Engineer: The target is 2-oxo-4-hydroxy-4-carboxy-5-ureidoimidazoline decarboxylase from Pseudomonadota: MDLPTLNGLDRAEFIDVLGGVFEHAPWVAEAAWTARPFASVDALHEAMLGAVRAAPEERQMALLRGHPELAGQEAQEGVLTAESTGEQNRLGFTRLSRDEFDLMQRINAAYREKFDMPCIVALRLHPTRQSVQAEMQRRLALTRDEEIDNNLDQVGHITRGRLDQILAG

The starting nanobody is: EVQLVESGGGLVQPGGSLRLSCAASGGTSSTDVMGWFRQAPGKEREFVAAIGRGFSITAYADSVKGRFTISADNSKNTAYLQMNSLKPEDTAVYYCAKKRGWRFRDWGQGTLVTVSS

The two are predicted to dock like this:
């Protein structure tokens, strides 16, 4: 759909269209509703990000904890990770060696244990599987405060990609 | 480098109103988030309200919705908290805060609000 159509939706329709952009967090679309009409996709995304920025930390953490974990399990991860299936195939995550799969599982487990949230990575921004793995390993060594910020930045990239797809002509 | 100066606290009767102000200096982004927290004696600091000044997006704690209104004057780098229908439970030190990135990192010294008959 296009922006003029989106700007013409009523509140319930707007939330139906955009409520899933942030994983399990329709309240982001609800908050962005108040900033309409939107002059661009950039303005819409910034309004949604503004709602997340205005939220208290516990709400931001709930959003992060509800986000699907990057896992080595093939394409059977529920509807919430379906958009990333093509990205995982492009990067070879469906063809991991046994050693690489075990490494990914150890990184995910260590990250979740250290930070109590998934390690969120916007796969479309990475040219190779090794680039993703290197980012995850580097981030495992950072502080909790740094990783909350990093995960929220990654959610910003993921959600922008989802908006671009919804508003693709 | 950011300094936050609160004003407007004081003593008020139940049902009364107060307006808090928070002037920020050293900050430059119109998309910065400013907010208010409060801390009652013996309690943890709690979120009250926040505003994304670039887009006028607001958030409120459930306990203050409908009674408190946050607003901003971007030309003065100032956030306001209009507090109406005040209750004794609103008695607290109110802290202005400003986000850098995603989280509140800059804090004011606080202003005392006392609601009592």
């Amino acid at each position: 759909m296009d922006l003029p159509t989106l700007n013409g939706l009523d509140r319930a329709e707007f939330i139906d269209v955009l409520g899933g952009v942030f994983e399990h967090a329709p309240w982001v679309a609800e908050a962005a509703w108040t900033a309409r009409p939107f002059a661009s996709v950039d303005a819409l995304h910034e309004a949604m990000l503004g709602a997340v920025r205005a939220a208290p930390e516990e709400r931001q953490m709930a959003l992060l904890r509800g986000h699907p974990e990057l896992a080595g399990q093939e394409a059977q991860e529920g509807v919430l990770t379906a958009e990333s299936t093509g990205e995982q195939n492009r990067l070879g995550f469906t063809r991991l060696s046994r050693d690489e799969f075990d490494l990914m599982q150890r990184i995910n487990a260590a990250y979740r244990e250290k930070f109590d949230m998934p390690c969120i990575v916007a796969l479309r921004l990475h040219p190779t599987r090794q680039s993703v793995q290197a980012e995850m390993q580097r981030r495992l060594a950072l502080t909790r405060d740094e990783e909350i910020d990093n995960n929220l930045d990654q959610v910003g990239h993921i959600t922008r990609g989802r908006l671009d797809q919804i508003l693709a002509g | 480098e950011v300094q936050l100066v609160e004003s407007g606290g004081g003593l008020v009767q139940p049902g009364g109103s107060l307006r808090l102000s928070c002037a920020a200096s050293g900050g430059t982004s119109s998309t910065d988030v400013m907010g208010w927290f409060r801390q009652a004696p013996g309690k943890e600091r709690e979120f009250v309200a926040a505003i994304g000044r670039g887009f006028s997006i607001t958030a409120y704690a459930d306990s203050v919705k409908g009674r408190f209104t946050i607003s901003a004057d971007n030309s003065k780098n100032t956030a306001y908290l209009q507090m109406n229908s005040l209750k004794p439970e609103d008695t607290a030190v109110y802290y202005c805060a400003k986000k850098r990135g995603w989280r509140f990192r800059d804090w004011g010294q606080g202003t005392l609000v006392t609601v009592s008959s």

Analyst: Every structure and outcome here is computed from modelled complexes, not measured.

Engineer: With the nanobody numbered sequentially, what does I57P+W102F do?

Analyst: It is predicted to diminish binding. The binder's I57, in CDR2, rests on target A31 and A51. Its W102, in CDR3, lies against target L49, V52, R53, D149 and L152 and hydrogen-bonds to D153. Phenylalanine cannot donate that bond, and proline restricts the backbone. With no reliable pose for the variant, either edit could be responsible.

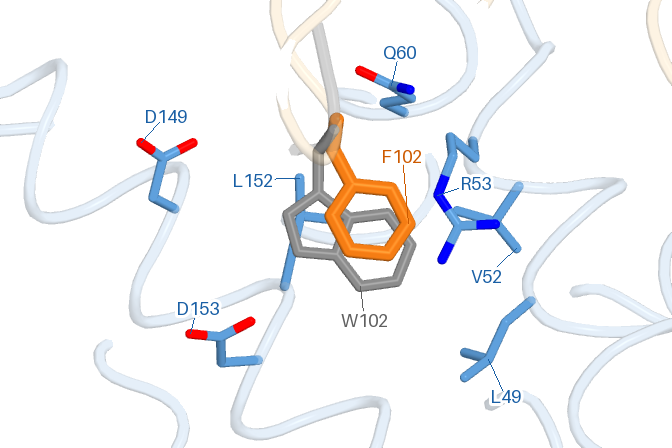
W102F beside target L49, V52, R53 and D153, with the old side chain gray, the new one orange and the target's residues blue. In every panel, a dashed line is a polar contact in that particular model; the discussion ignores those that don't recur across predictions.

Engineer: What about R103Y+R105M in CDR3?

Analyst: Predicted binding is weaker. Binder R103 forms salt bridges with target E57 and D145, and binder R105 with D149. The variant's placement is uncertain, but neutral replacements probably leave this acidic patch without partners.

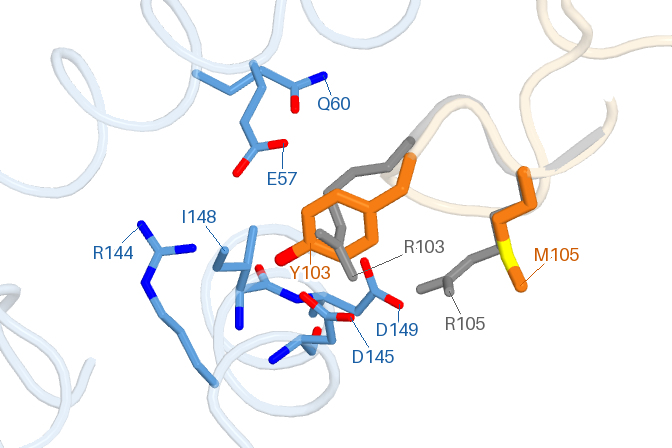
R103Y+R105M laid onto the baseline pose, near target E57, D145 and D149.

Engineer: And W102D alone?

Analyst: The model makes it less likely to bind, and settles on no clear pose. Aspartate would remove the broad ring and bring negative charge near target D149 and D153.

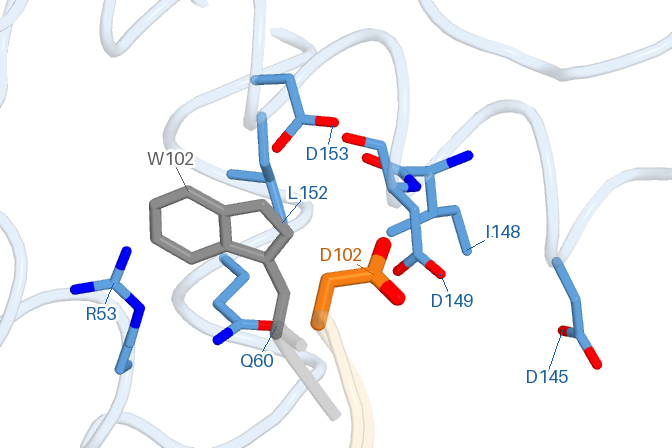
W102D laid onto the baseline pose, near target R53, D149, L152 and D153.

Engineer: How does T31R+R53T fare?

Analyst: It is predicted to be helpful and becomes the baseline. In CDR1, T31 has no lasting contact, whereas R31 forms a salt bridge with target E46, despite lying near the positive target R53. The binder's own position 53, in CDR2, makes no consistent contact before or after.

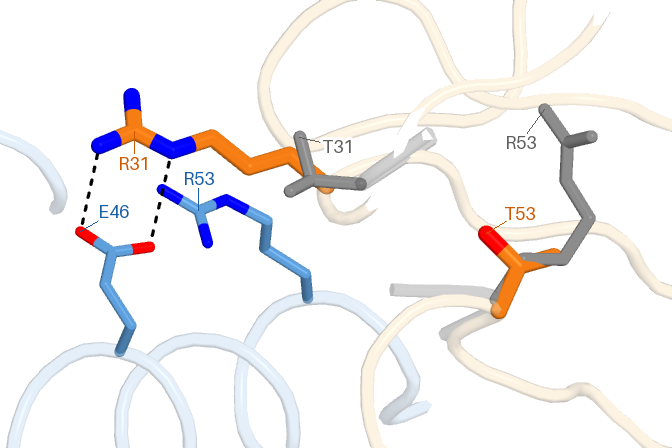
T31R+R53T with target E46 and R53.

Engineer: What happens with F55Y+R103Y?

Analyst: It is computed to be strongly unfavorable, with no dependable pose. Binder F55, in CDR2, sits against target A35, E46 and A47, where an added hydroxyl may fit poorly. Tyrosine at 103 also gives up the salt bridge to target D145, so the blame cannot be divided.

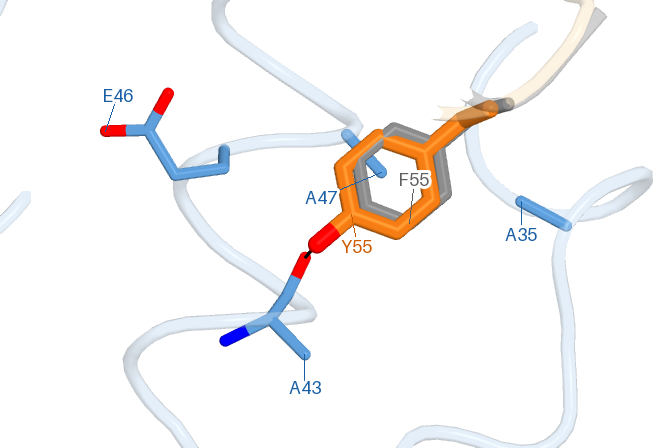
F55Y near target A35, A43, E46 and A47.

Engineer: Suppose we take R31T, keeping the binder's T53?

Analyst: That is predicted to be harmful. The salt bridge to target E46 disappears, and threonine offers nothing in its place. This single edit shows that R31 contributes in the model, apparently gaining more from E46 than it loses near target R53.

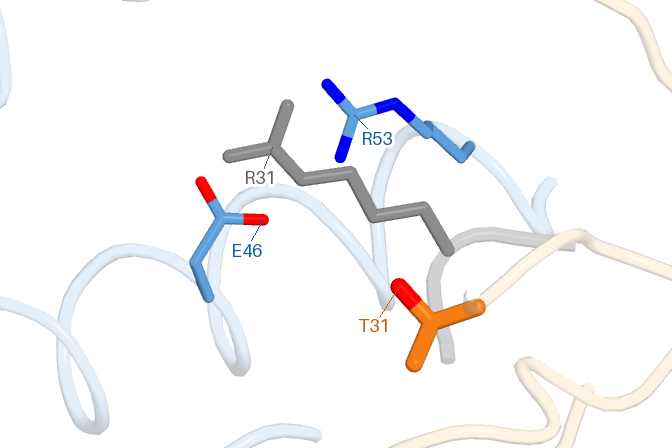
R31T with target E46 and R53.

Engineer: And F55I?

Analyst: It is predicted to be harmless but no improvement, so the baseline keeps F55. Isoleucine retains the contact with target A47 and drops those with A35 and E46. This suggests the aromatic ring is dispensable.

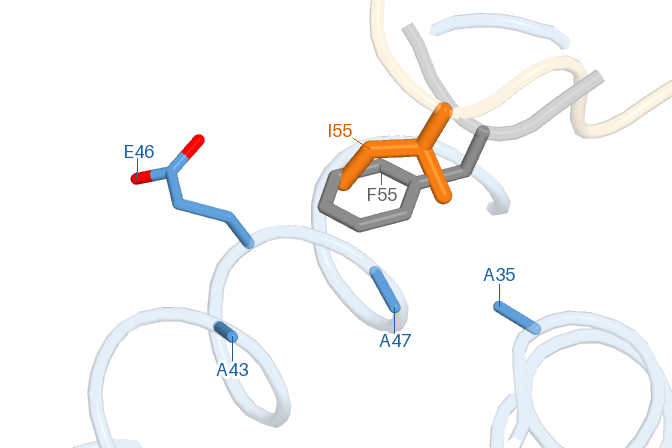
F55I near target A35, E46 and A47.

Engineer: What does V33L+R103Q do?

Analyst: Predicted binding is much weaker. Binder V33, in CDR1, nestles against target R53 and A54, where leucine may be too large. Glutamine at 103 lacks the charge to pair with target D145. Without a trustworthy pose, both explanations remain tentative.

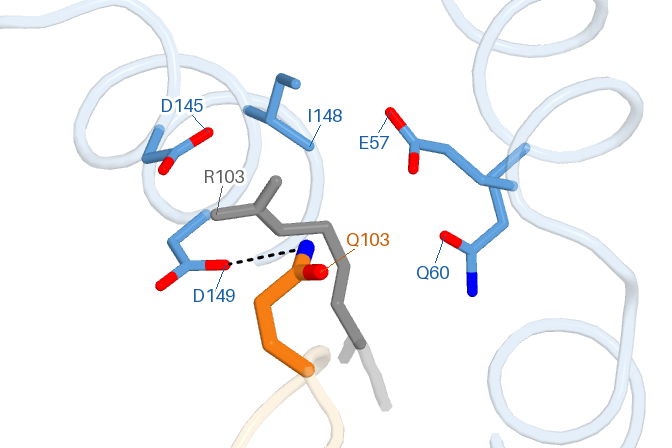
R103Q near target E57, D145, I148 and D149.

Engineer: How about V33E+R103T?

Analyst: This variant is far less likely to bind, by the model, and its pose is unresolved. Glutamate could in principle pair with target R53, but it puts charge into a nonpolar contact. Threonine again removes the positive charge facing target D145, so position 33 cannot be judged separately.

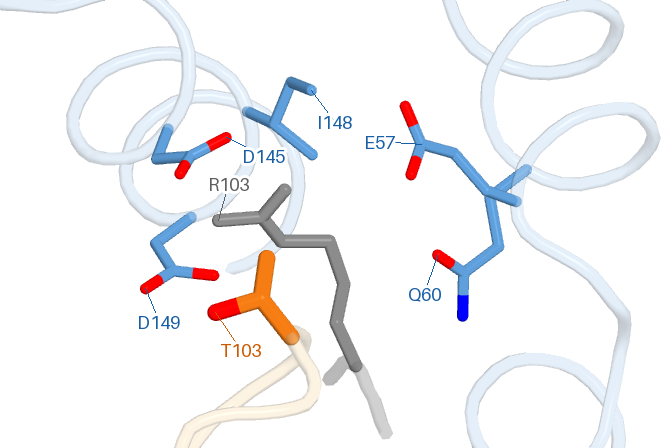
R103T near target E57, D145, I148 and D149.

Engineer: And G52R+K99W?

Analyst: It is predicted to diminish binding sharply, leaving no convincing pose. Binder G52, in CDR2, only grazes target A54, while K99, in CDR3, hydrogen-bonds to the backbone of target R53 and A55. Either bulky replacement might crowd this stretch of the target.

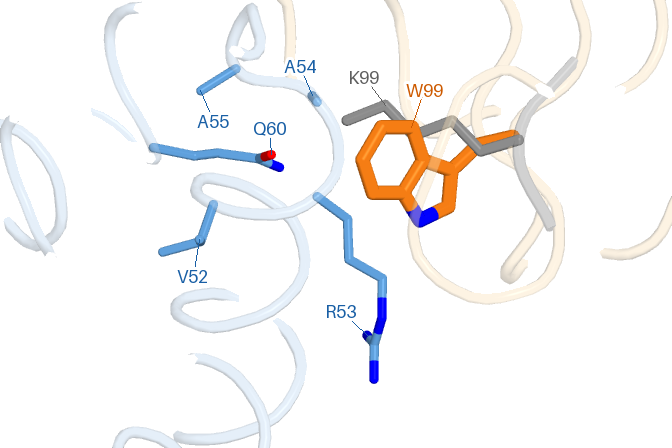
K99W laid onto the baseline pose, near target R53, A54 and A55.

Engineer: What about K99V?

Analyst: It is predicted to boost binding greatly and becomes the baseline. Valine gives up lysine's hydrogen bonds but stays against target R53. Elsewhere, the backbone of binder G101 gains a hydrogen bond to R53, binder R103 bonds to the backbone of target D145, and binder R105 gains a salt bridge with D145. A compact, neutral residue beside the target's arginine seems to let CDR3 settle better.

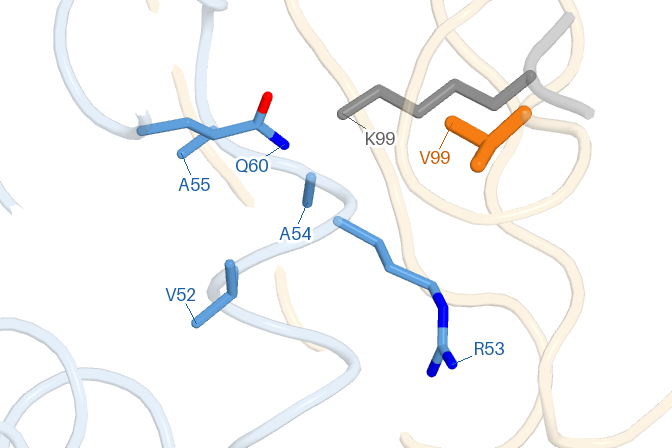
K99V near target V52, R53, A54 and A55.

Engineer: What follows from R31N+V99K?

Analyst: The pair is computed to be very unfavorable. Asparagine loses the salt bridge to target E46 and merely brushes target R53. Lysine recovers its bonds to the target backbone, but binder G101 loses its bond to R53, R103 leaves target I148, and R105 parts from D145. Lysine's hydrogen bonds appear to come at its neighbors' expense.

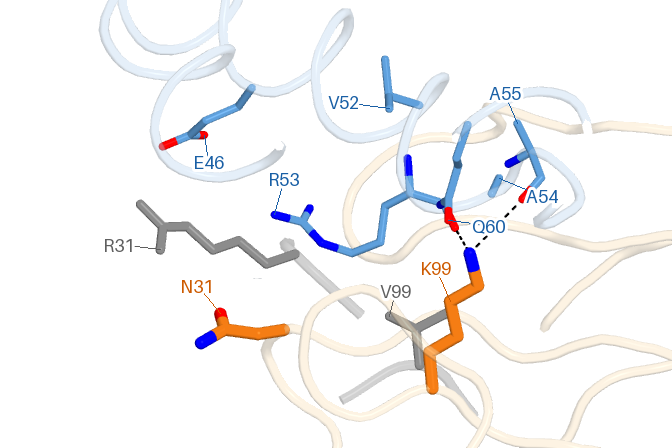
R31N+V99K near target E46, R53 and A55.

Engineer: And R103K?

Analyst: Predicted binding is weaker. Binder R103 pairs with target D145 and D149, bonds to the D145 backbone and lies along I148. Lysine hardly reaches D145, and binder R105 loses its bridge there too. Charge alone seems insufficient, probably because arginine's longer, forked side chain can engage several partners.

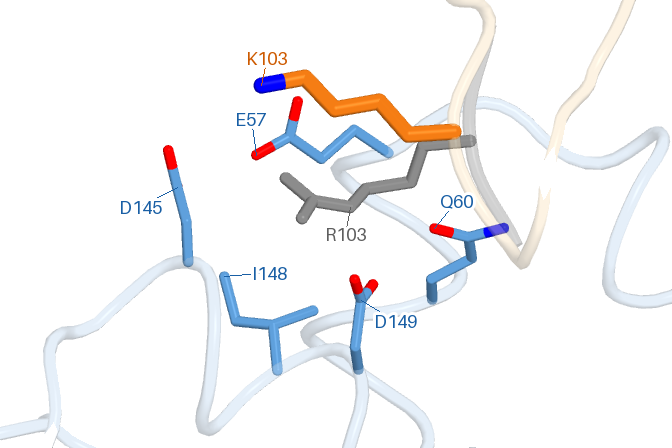
R103K near target D145, I148 and D149.

Engineer: How does S30I+G52A fare?

Analyst: It is computed to be favorable and becomes the baseline. Binder position 30, in CDR1, has no stable contact either way, while the new A52 rests on target G50. Binder R31 now leans on target R53, I57 meets target A31, and F55 trades target A43 for A35. A methyl group filling space over a helix glycine is a plausible cause, though neither edit appears alone.

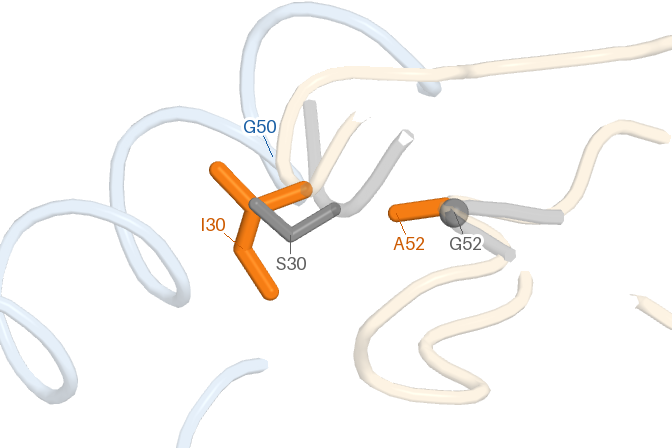
S30I+G52A with target G50.

Engineer: What about V33D+W102K?

Analyst: It is predicted to be very harmful, with no credible pose. Aspartate puts charge where valine meets target R53 and A54. Lysine might suit target D153, but is unlikely to cover L49, V52 and L152 as tryptophan does.

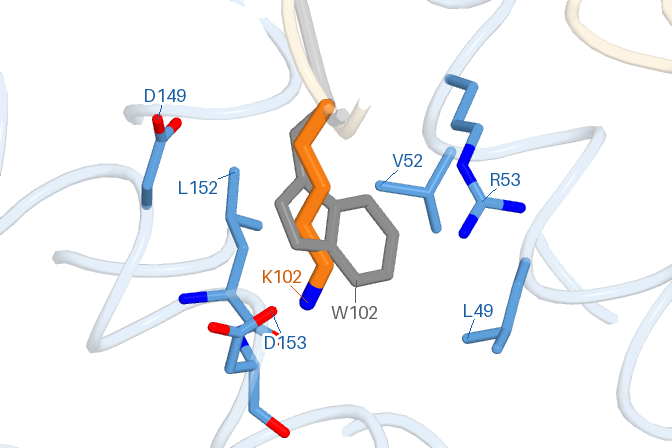
W102K laid onto the baseline pose, near target L49, V52, L152 and D153.

Engineer: And S56D+W102R?

Analyst: The model rates it less likely to bind. Binder position 56, in CDR2, only skims target T34 either way. R102 forms a salt bridge with target D153 and still touches D149 and L152, but loses L49, V52, R53 and the backbone bond to Q60. Binder D32 gains a bridge to target R53, while R31 loses E46. The new charge pairs apparently fail to repay those losses.

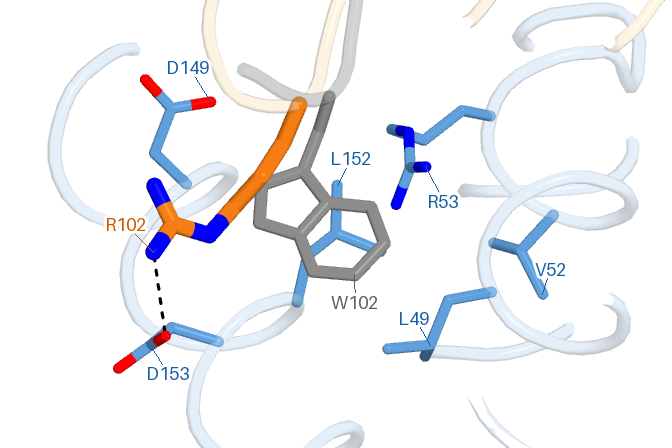
W102R near target L49, V52, R53, L152 and D153.

Engineer: Which design is best overall?

Analyst: The one carrying S30I+T31R+G52A+R53T+K99V, with far stronger predicted binding than the start and a confidently modelled interface: EVQLVESGGGLVQPGGSLRLSCAASGGTSIRDVMGWFRQAPGKEREFVAAIATGFSITAYADSVKGRFTISADNSKNTAYLQMNSLKPEDTAVYYCAKVRGWRFRDWGQGTLVTVSS

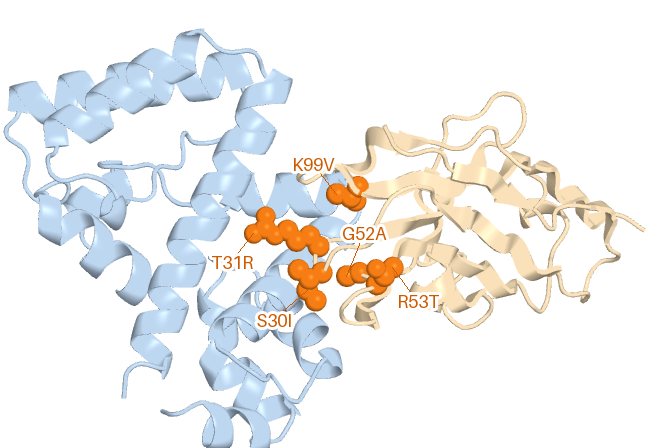
The final complex, with the target pale blue, the binder pale orange and side chains that differ from the start as orange spheres.

Engineer: What does this target want from a binder?

Analyst: The predictions favor a CDR3 that joins a broad aromatic surface to well-placed positive charge. Binder W102 covers target L49, V52, R53 and L152 and hydrogen-bonds to D153. Arginines at binder 103 and 105 meet target D145 and D149, and another at 31 reaches target E46.

Around target G50, R53 and A54, the model prefers compact nonpolar side chains, namely binder V33, A52 and V99. Binder F55 and I57 cover the alanine-rich helical surface, with isoleucine tolerated at 55, and framework F47 rests on target P56.

The predictions argue against replacing W102 or R103, even with similar residues, and against lysine at 99. Bulk at 52 or 99, and larger or acidic residues at 33, also look risky, though those edits only appear in pairs.